Researcher: What stands out on the target, a PqqD family protein from Bacillota, is a glutamate on a helix beside greasy surface. The binder is a nanobody. Both chains are numbered sequentially from the first residue shown.

Target sequence: MRLIEDHILRRVHGNVVLVPLSDNETDFKGMIVLNHSGEFVCRMLQQDTNRERLIEGLALEYEMKPEQVAADLDAFLSELDACHILIR

Starting nanobody: QVQLVESGGGLVQAGGSLRLSCAASGRTSSINRMGWFRQAPGKEREFVAAISWRLGIMYYADSVKGRFTISRDNAKNTVYLQMNSLKPEDTAVYYCAALLDKDRPPWSLEYDYWGQGTQVTVSS

This is the structural model for those sequences.
Amino acid sequence: MRLIEDHILRRVHGNVVLVPLSDNETDFKGMIVLNHSGEFVCRMLQQDTNRERLIEGLALEYEMKPEQVAADLDAFLSELDACHILIR
Amino acid sequence: QVQLVESGGGLVQAGGSLRLSCAASGRTSSINRMGWFRQAPGKEREFVAAISWRLGIMYYADSVKGRFTISRDNAKNTVYLQMNSLKPEDTAVYYCAALLDKDRPPWSLEYDYWGQGTQVTVSS
Repeated sequence: MRLIEDHILRRVHGNVVLVPLSDNETDFKGMIVLNHSGEFVCRMLQQDTNRERLIEGLALEYEMKPEQVAADLDAFLSELDACHILIR
Repeated sequence: QVQLVESGGGLVQAGGSLRLSCAASGRTSSINRMGWFRQAPGKEREFVAAISWRLGIMYYADSVKGRFTISRDNAKNTVYLQMNSLKPEDTAVYYCAALLDKDRPPWSLEYDYWGQGTQVTVSS
């Protein structure tokens, strides 16, 4: 799974945002503001990866057990799916 | 059963600021996302901003990015919309909406609960 290539990560005043590359598209043209864990996941999703690697990465980065991060990760991936920016 | 009450609307000159509040009550533990929408006379209701409960992800319509900021108060089940650099085009009734555990885009009108709205009027 990975992010579609027409959205980029951009840092704005301490926050990271996902913005579409095309300013003229007909669908949602807004921006998504990420927190630190959302940024971490989205940077991993710039390359093809999987749920297991994402959980392991989050657990190591934030010194948490895999089961503590799994539900929040699944909810985040579902939000990216609903936005049509996640390739499974 | 979730109830939403908006407040903070009013009349403001162009370039001014307003802060809207939306207090959620009832079974608020089921809320996954809250959003702000607006409707000008004779126009369709349109997305403004949303905030996701679990990860604190924020979404902004292109027309308000850089001017509006959504935030929440975890202790009070309250969501805020700070509106800066207001323009006459921002004149509308602003609605708070709550989405429970559903898979919908933040800009979709398919939210489960809606407030009654608060009027924002920006004079030139």

Researcher: So the glutamate is E79. What meets it?

Modeller: In the modelled starting complex, three binder side chains do: R33 in CDR1 through a salt bridge, S52 and Y59 in CDR2 through H-bonds. Around them, L55, I57 and Y59 pack on target residues such as D72, F76, I32 and C83. M58 and Y60 pair backbone to backbone with the target strand at V33 and M31, and W107 in CDR3 packs on F28 and C83. Everything here, structures and binding changes alike, is a model's prediction; none of it has been observed in an experiment.

Researcher: The first step combines three CDR2 mutations: S52R, I57K and Y59W. S52 H-bonds to E79, I57 packs on F76, and Y59 packs on I32 and C83 while H-bonding to E79. What happens?

Modeller: Predicted binding is greatly reduced, so the baseline stays as it is. The model can't place the variant with confidence, so no new contacts can be read. Perhaps the charge of K57 suits greasy F76 poorly, but the three mutations can't be separated.

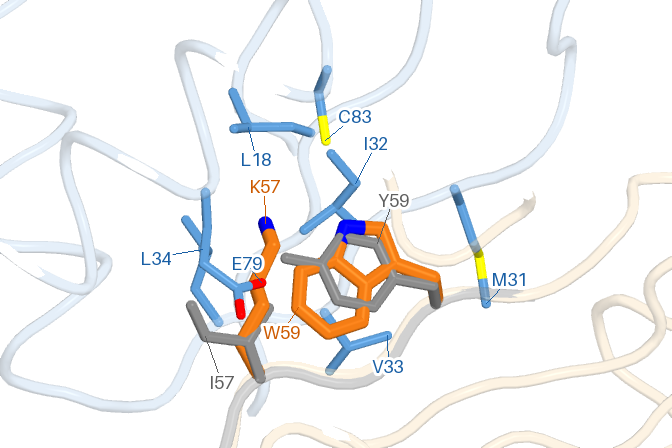
Close-up of Y59W and I57K laid onto the earlier design's pose, old side chains gray, new ones orange, and target residues including I32, E79 and C83 blue. Here and below, any dashes link polar atoms that lie close in one sampled model; a bond that most other predictions lack is treated as absent in the text.

Researcher: Next come L99D and L109P, both in CDR3. Neither leucine has a steady target contact.

Modeller: This pair outperforms the baseline in silico, and both mutations carry forward. D99 and P109 don't touch the target either; the one gain is L55 packing on A75. The contacts don't really explain the result, though swapping exposed leucines for less greasy residues may help the loop itself.

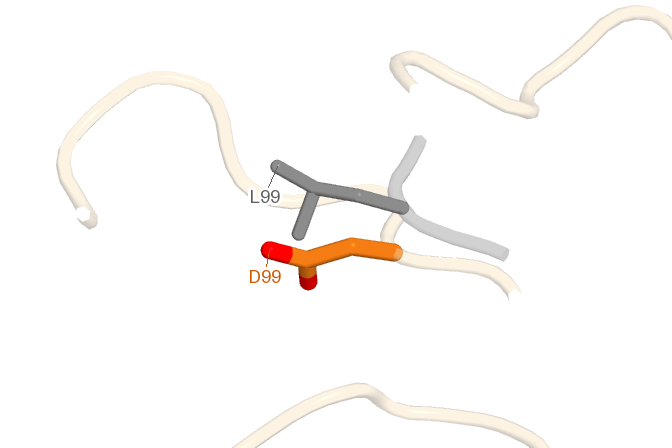
Close-up of L99D, with no target residue close enough to be drawn.

Researcher: Now Y59G, with R104Y and P105D in CDR3. Y59 packs on I32, E79 and C83 and H-bonds to E79, while R104 and P105 only graze A82.

Modeller: The variant is far less likely to bind, by the model, and the baseline holds. Its placement is too uncertain to give new contacts. Glycine has no side chain to replace the tyrosine's ring or hydroxyl, which is a likely part of the loss.

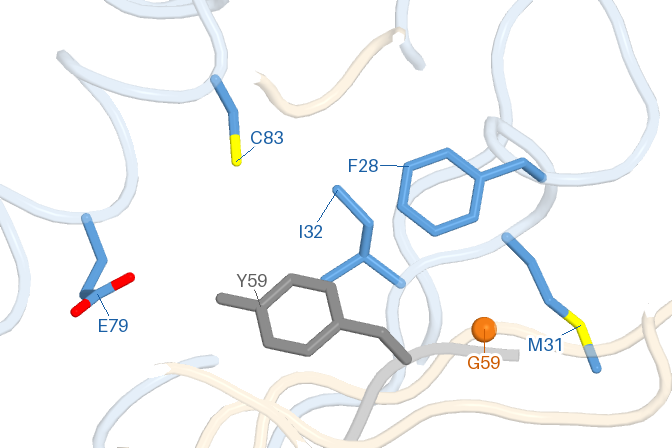
Close-up of Y59G, with target residues including I32, E79 and C83.

Researcher: Then S52Q, L55D and W107F together. S52 H-bonds to E79. L55 makes a backbone H-bond to N35 and packs on A75 and F76. W107 packs on F28 and C83.

Modeller: It badly underperforms in silico, so none is kept. Again there is no trustworthy pose. L55D puts a negative charge in a region that holds D72 and E79, so repulsion may contribute, though the other two mutations could matter as much.

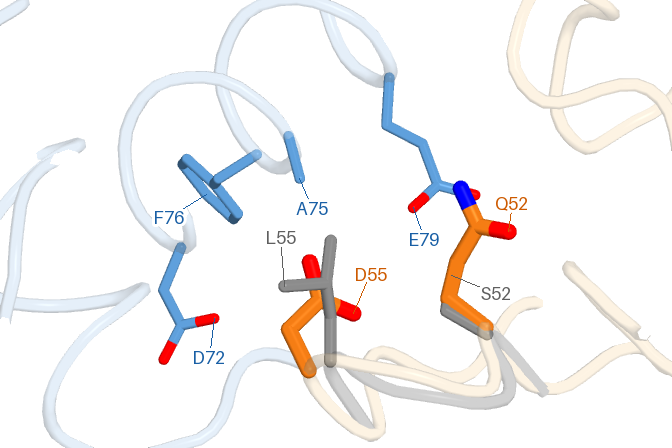
Close-up of L55D and S52Q laid onto the earlier design's pose, with target residues D72, A75, F76 and E79.

Researcher: What about Y59L with P105G? Y59 has the contacts already described, and P105 sits at the edge of A82.

Modeller: The step is predicted to impair binding severely, and the baseline is unchanged. The model settles on no reliable arrangement. Leucine is greasy but has no hydroxyl to H-bond with E79, which may be why it can't stand in for tyrosine.

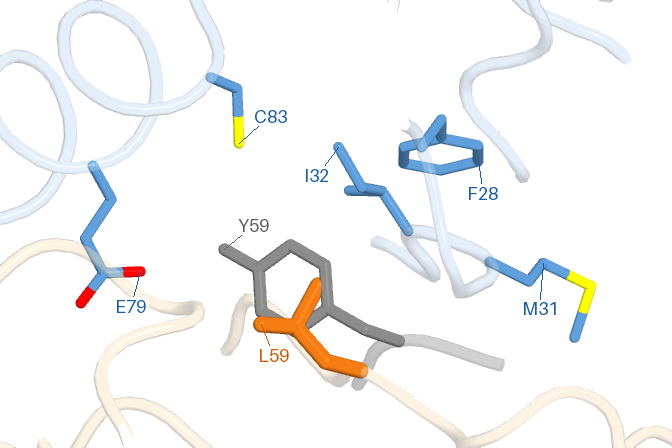
Close-up of Y59L, with target residues including I32, E79 and C83.

Researcher: Serine does have a hydroxyl. The next step is Y59S, with D103T and R104W, two CDR3 positions that lightly touch A82.

Modeller: Predicted binding again falls sharply, and nothing carries forward. No dependable contacts emerge. Serine keeps a hydroxyl but loses the aromatic ring, so the packing on I32 and C83 is probably missed.

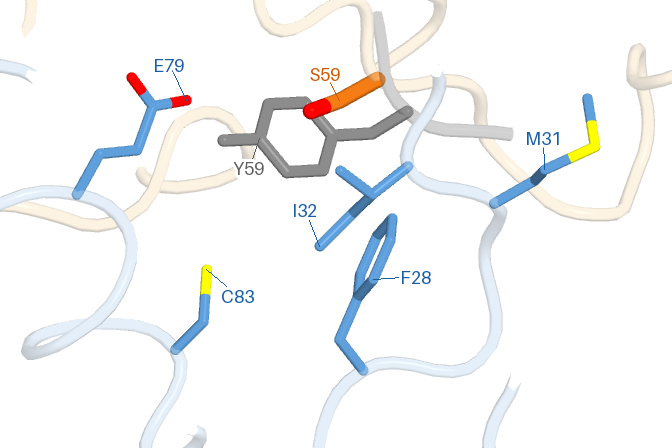
Close-up of Y59S, with target residues including I32, E79 and C83.

Researcher: Now L55P, I57E and P106L. L55 has its backbone H-bond to N35 and packs on A75 and F76, I57 packs on F76, and P106 packs on C83.

Modeller: By the model, this is much less likely to bind than the baseline, which stays. The pose can't be trusted. A charged glutamate facing F76 is a plausible problem, and proline at 55 can't donate a backbone H-bond, but the step doesn't say which counts most.

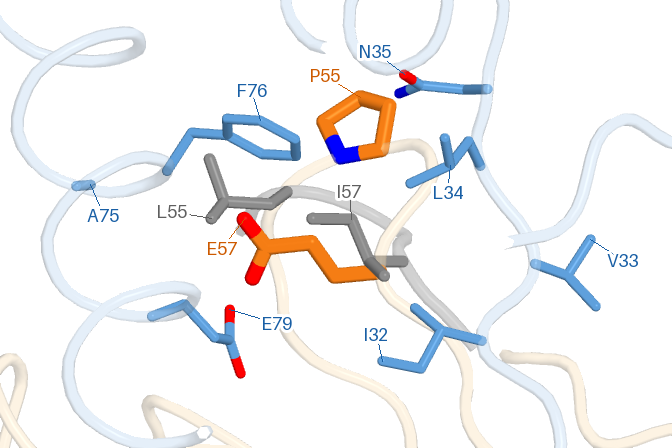
Close-up of L55P and I57E, laid onto the earlier design's pose, with target residues including N35, A75, F76 and E79.

Researcher: The next step has N32Y and R33Y in CDR1 and M58L in CDR2. N32 has no steady contact, R33 forms the salt bridge with E79, and M58 pairs with V33 through its backbone and packs on it.

Modeller: The trio is predicted to improve binding, and all three join the baseline. Y32 H-bonds to and packs on E79, Y33 packs on E79, and L58 keeps both of M58's contacts. I57 also gains L34, while P106 loses C83. Two tyrosines may suit E79 at least as well as one arginine, but the credit belongs to the group.

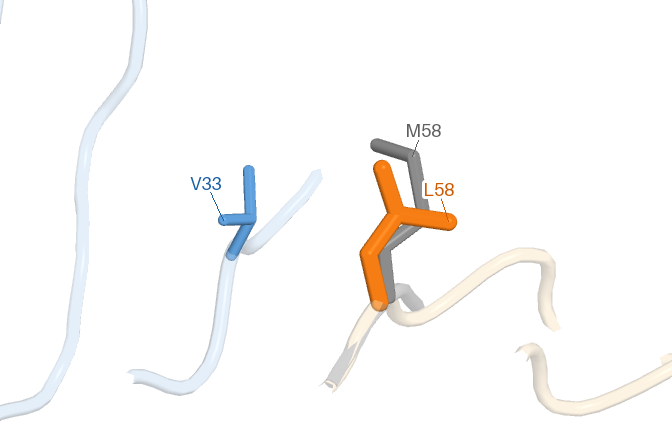
Close-up of M58L, with target residue V33.

Researcher: Back to Y59, this time Y59V with P105S. Y59 packs on I32 and C83 and H-bonds to E79; P105 is near A82 and C83.

Modeller: The variant falls far behind the baseline in silico and is dropped. No confident contacts replace the old ones. Valine is smaller and has neither ring nor hydroxyl, so it likely leaves both of tyrosine's roles unfilled.

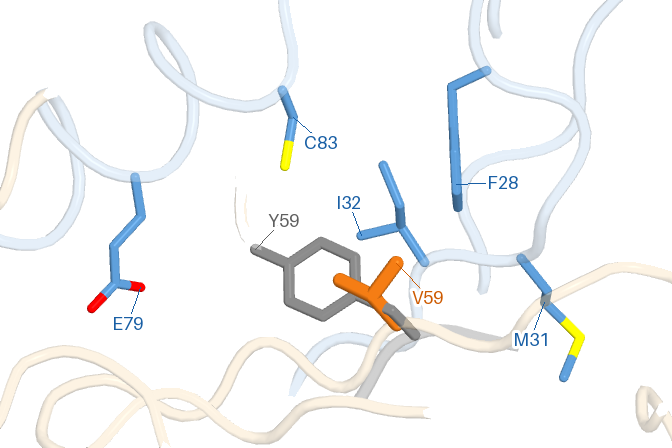
Close-up of Y59V, with target residues including I32, E79 and C83.

Researcher: Now R54L, L55R and I57V, all in CDR2. R54 forms a salt bridge with D72 and packs on A75. L55 has its N35 H-bond and packs on A75, F76 and E79. I57 packs on L34 and F76.

Modeller: Predicted binding is greatly reduced; the baseline stands. Here the contacts are readable. L54 has no steady one, R55 keeps the N35 H-bond and takes over the salt bridge with D72, and V57 keeps F76 but loses L34. Moving the charge to 55 apparently doesn't make up for the lost packing.

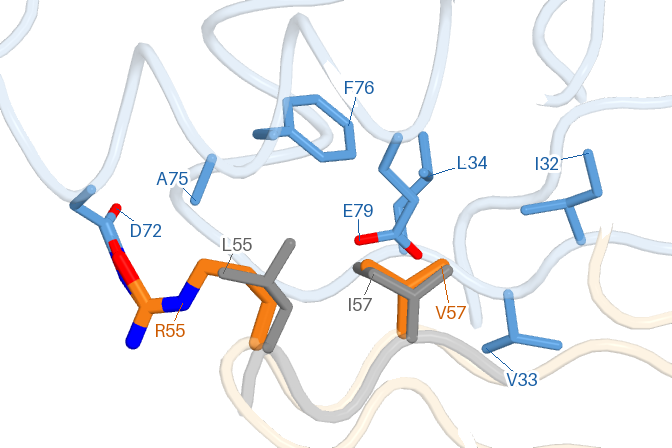
Close-up of L55R and I57V, with target residues including L34, D72, A75, F76 and E79.

Researcher: And R54T with I57F? The old residues have the contacts just given.

Modeller: Far less likely to bind, by the model, so neither is kept. The binder sits differently: T54 packs on M64, and F57 on S37, G38, V41, D72 and F76. Threonine has no charge to pair with D72, and the bulkier phenylalanine may not fit the original arrangement.

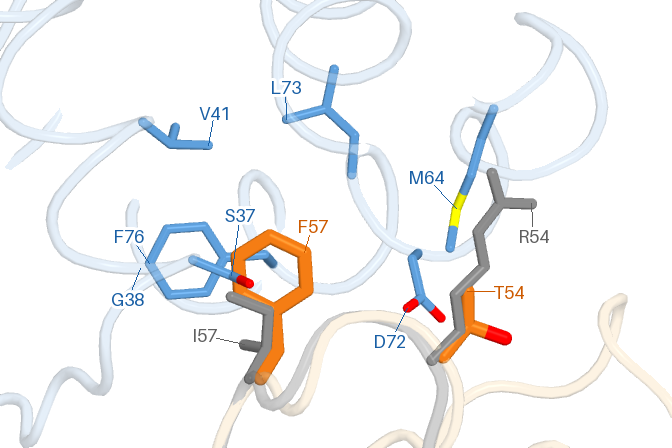
Close-up of I57F and R54T, the old binder laid onto the new pose, with target residues including V41, M64, D72 and F76.

Researcher: Next, S52G and L58I. S52 H-bonds to E79, and L58 pairs with V33 through its backbone and packs on it.

Modeller: The pair is predicted to impair binding strongly, leaving the baseline in place. No pose is firm enough to read. Glycine removes the side chain that reaches E79, a likely cost; whether isoleucine also hurts is unclear.

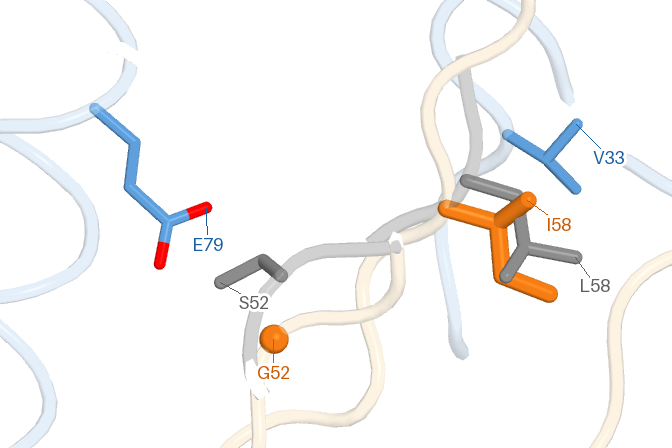
Close-up of L58I and S52G, with target residues V33 and E79.

Researcher: Then Y32F, I57M and D103P. Y32 H-bonds to and packs on E79, I57 packs on L34 and F76, and D103 brushes A82.

Modeller: Predicted binding is reduced, clearly but less drastically, and the baseline remains. F32 still packs on E79 without the H-bond, M57 keeps F76 but not L34, and P103 still brushes A82. The missing hydroxyl at 32 is one plausible cause, alongside the lost L34 contact.

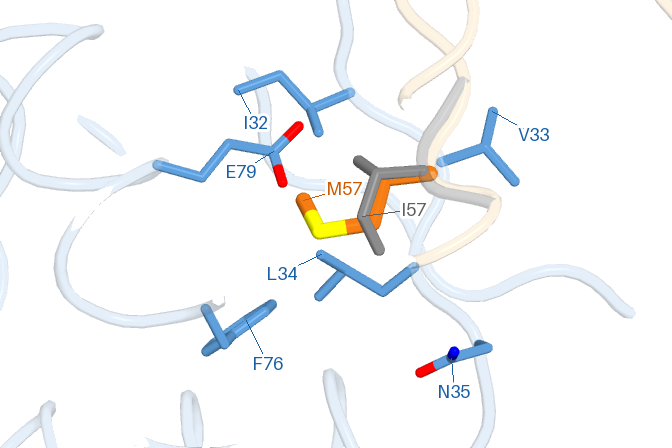
Close-up of I57M, with target residues including L34, F76 and E79.

Researcher: Now W53I in CDR2, with L100V and K102T in CDR3. W53 and L100 have no steady contact, and K102 grazes A82.

Modeller: This one is more likely to bind, by the model, and all three mutations carry forward. I53 and V100 still touch nothing steadily, T102 lightly meets S78 and A82, and P105 now packs on C83. These small changes don't fully account for the gain.

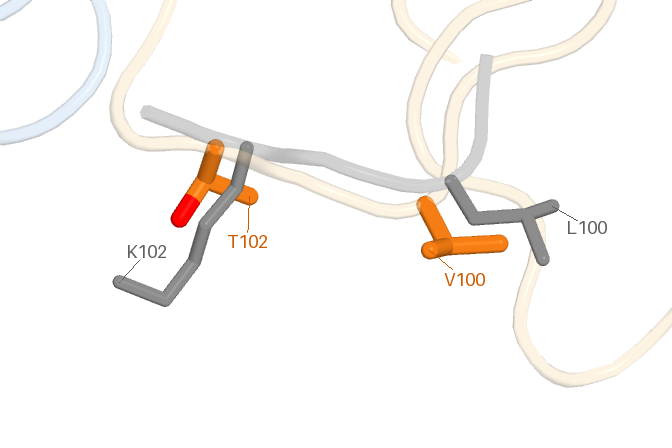
Close-up of K102T and L100V, with no target residue close enough to be drawn.

Researcher: What of L58E with W107R? L58 packs on V33 as well as pairing with its backbone, and W107 packs on F28 and C83.

Modeller: It underperforms by a wide margin in silico, so the baseline is untouched. The model offers no reliable pose. Both mutations put charge where greasy side chains packed, which probably costs contact with V33, F28 or C83.

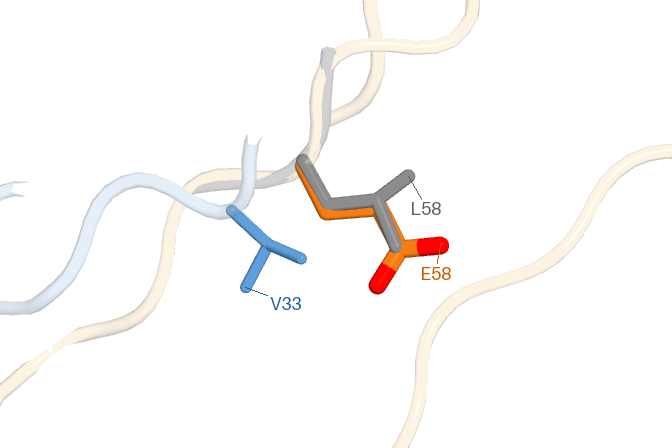
Close-up of L58E laid onto the earlier design's pose, with target residue V33.

Researcher: And S52R with T102I? S52 H-bonds to E79, and T102 lightly touches S78 and A82.

Modeller: Predicted binding drops heavily, and the baseline is kept. Yet R52 forms a salt bridge with E79, and I102 packs on A71, D72 and A75. The pose shifts: Y33 now H-bonds to E79, R54 packs on D72 and H-bonds to the backbone of Q68, but Y32 loses E79 altogether. The larger arginine may disturb the neighbouring contacts.

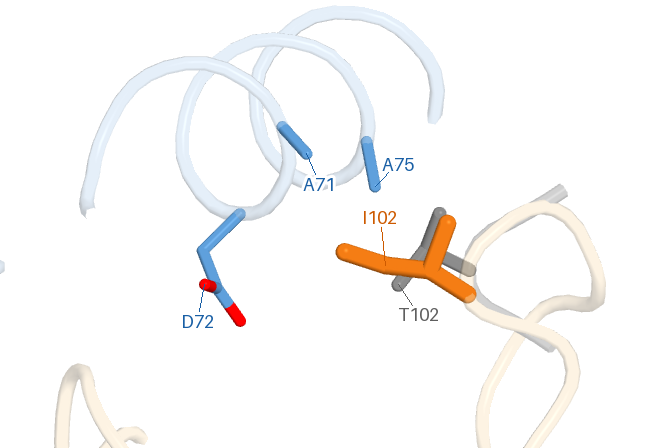
Close-up of T102I, the old binder laid onto the new pose, with target residues A71, D72 and A75.

Researcher: Which design is best overall, then?

Modeller: The baseline carrying L99D, L109P, N32Y, R33Y, M58L, W53I, L100V and K102T. It is predicted to bind far better than the start, with a confident modelled interface.

Final nanobody: QVQLVESGGGLVQAGGSLRLSCAASGRTSSIYYMGWFRQAPGKEREFVAAISIRLGILYYADSVKGRFTISRDNAKNTVYLQMNSLKPEDTAVYYCAADVDTDRPPWSPEYDYWGQGTQVTVSS

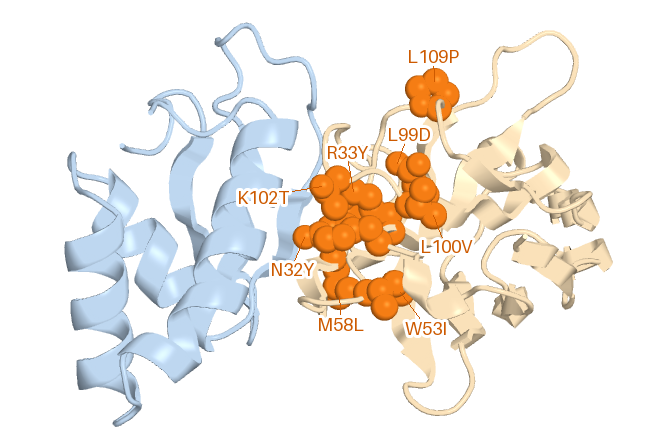
The whole final complex, target pale blue and binder pale orange, with the side chains that differ from the start as orange spheres.

Researcher: So what does this target want from a binder?

Modeller: The predictions favor tyrosine at 59, whose ring packs on I32 while its hydroxyl can H-bond to E79; W, G, L, S and V all fare far worse there, though always alongside other mutations. They favor a small polar serine at 52, also for E79, over R, Q or G. Tyrosines at 32 and 33 suit E79 too.

Along the helix, they favor arginine at 54 to pair with D72, and leucine at 55 to pack on A75 and F76; D, P and R at 55 all come in losing groups. Isoleucine at 57 meets L34 and F76, and neither charged residues nor V, F or M do better in the combinations tried. Leucine at 58 packs on V33, and tryptophan at 107 on F28 and C83.

What to avoid, as far as the predictions go, is charge against the greasy patches, and judging a mutation by one new contact: R52 gains a salt bridge in a variant that still ranks far lower. Y60's backbone pairing with M31 is never tested by mutation, so its importance is only inferred. Since nearly every step mixes mutations, these are preferences rather than proven rules.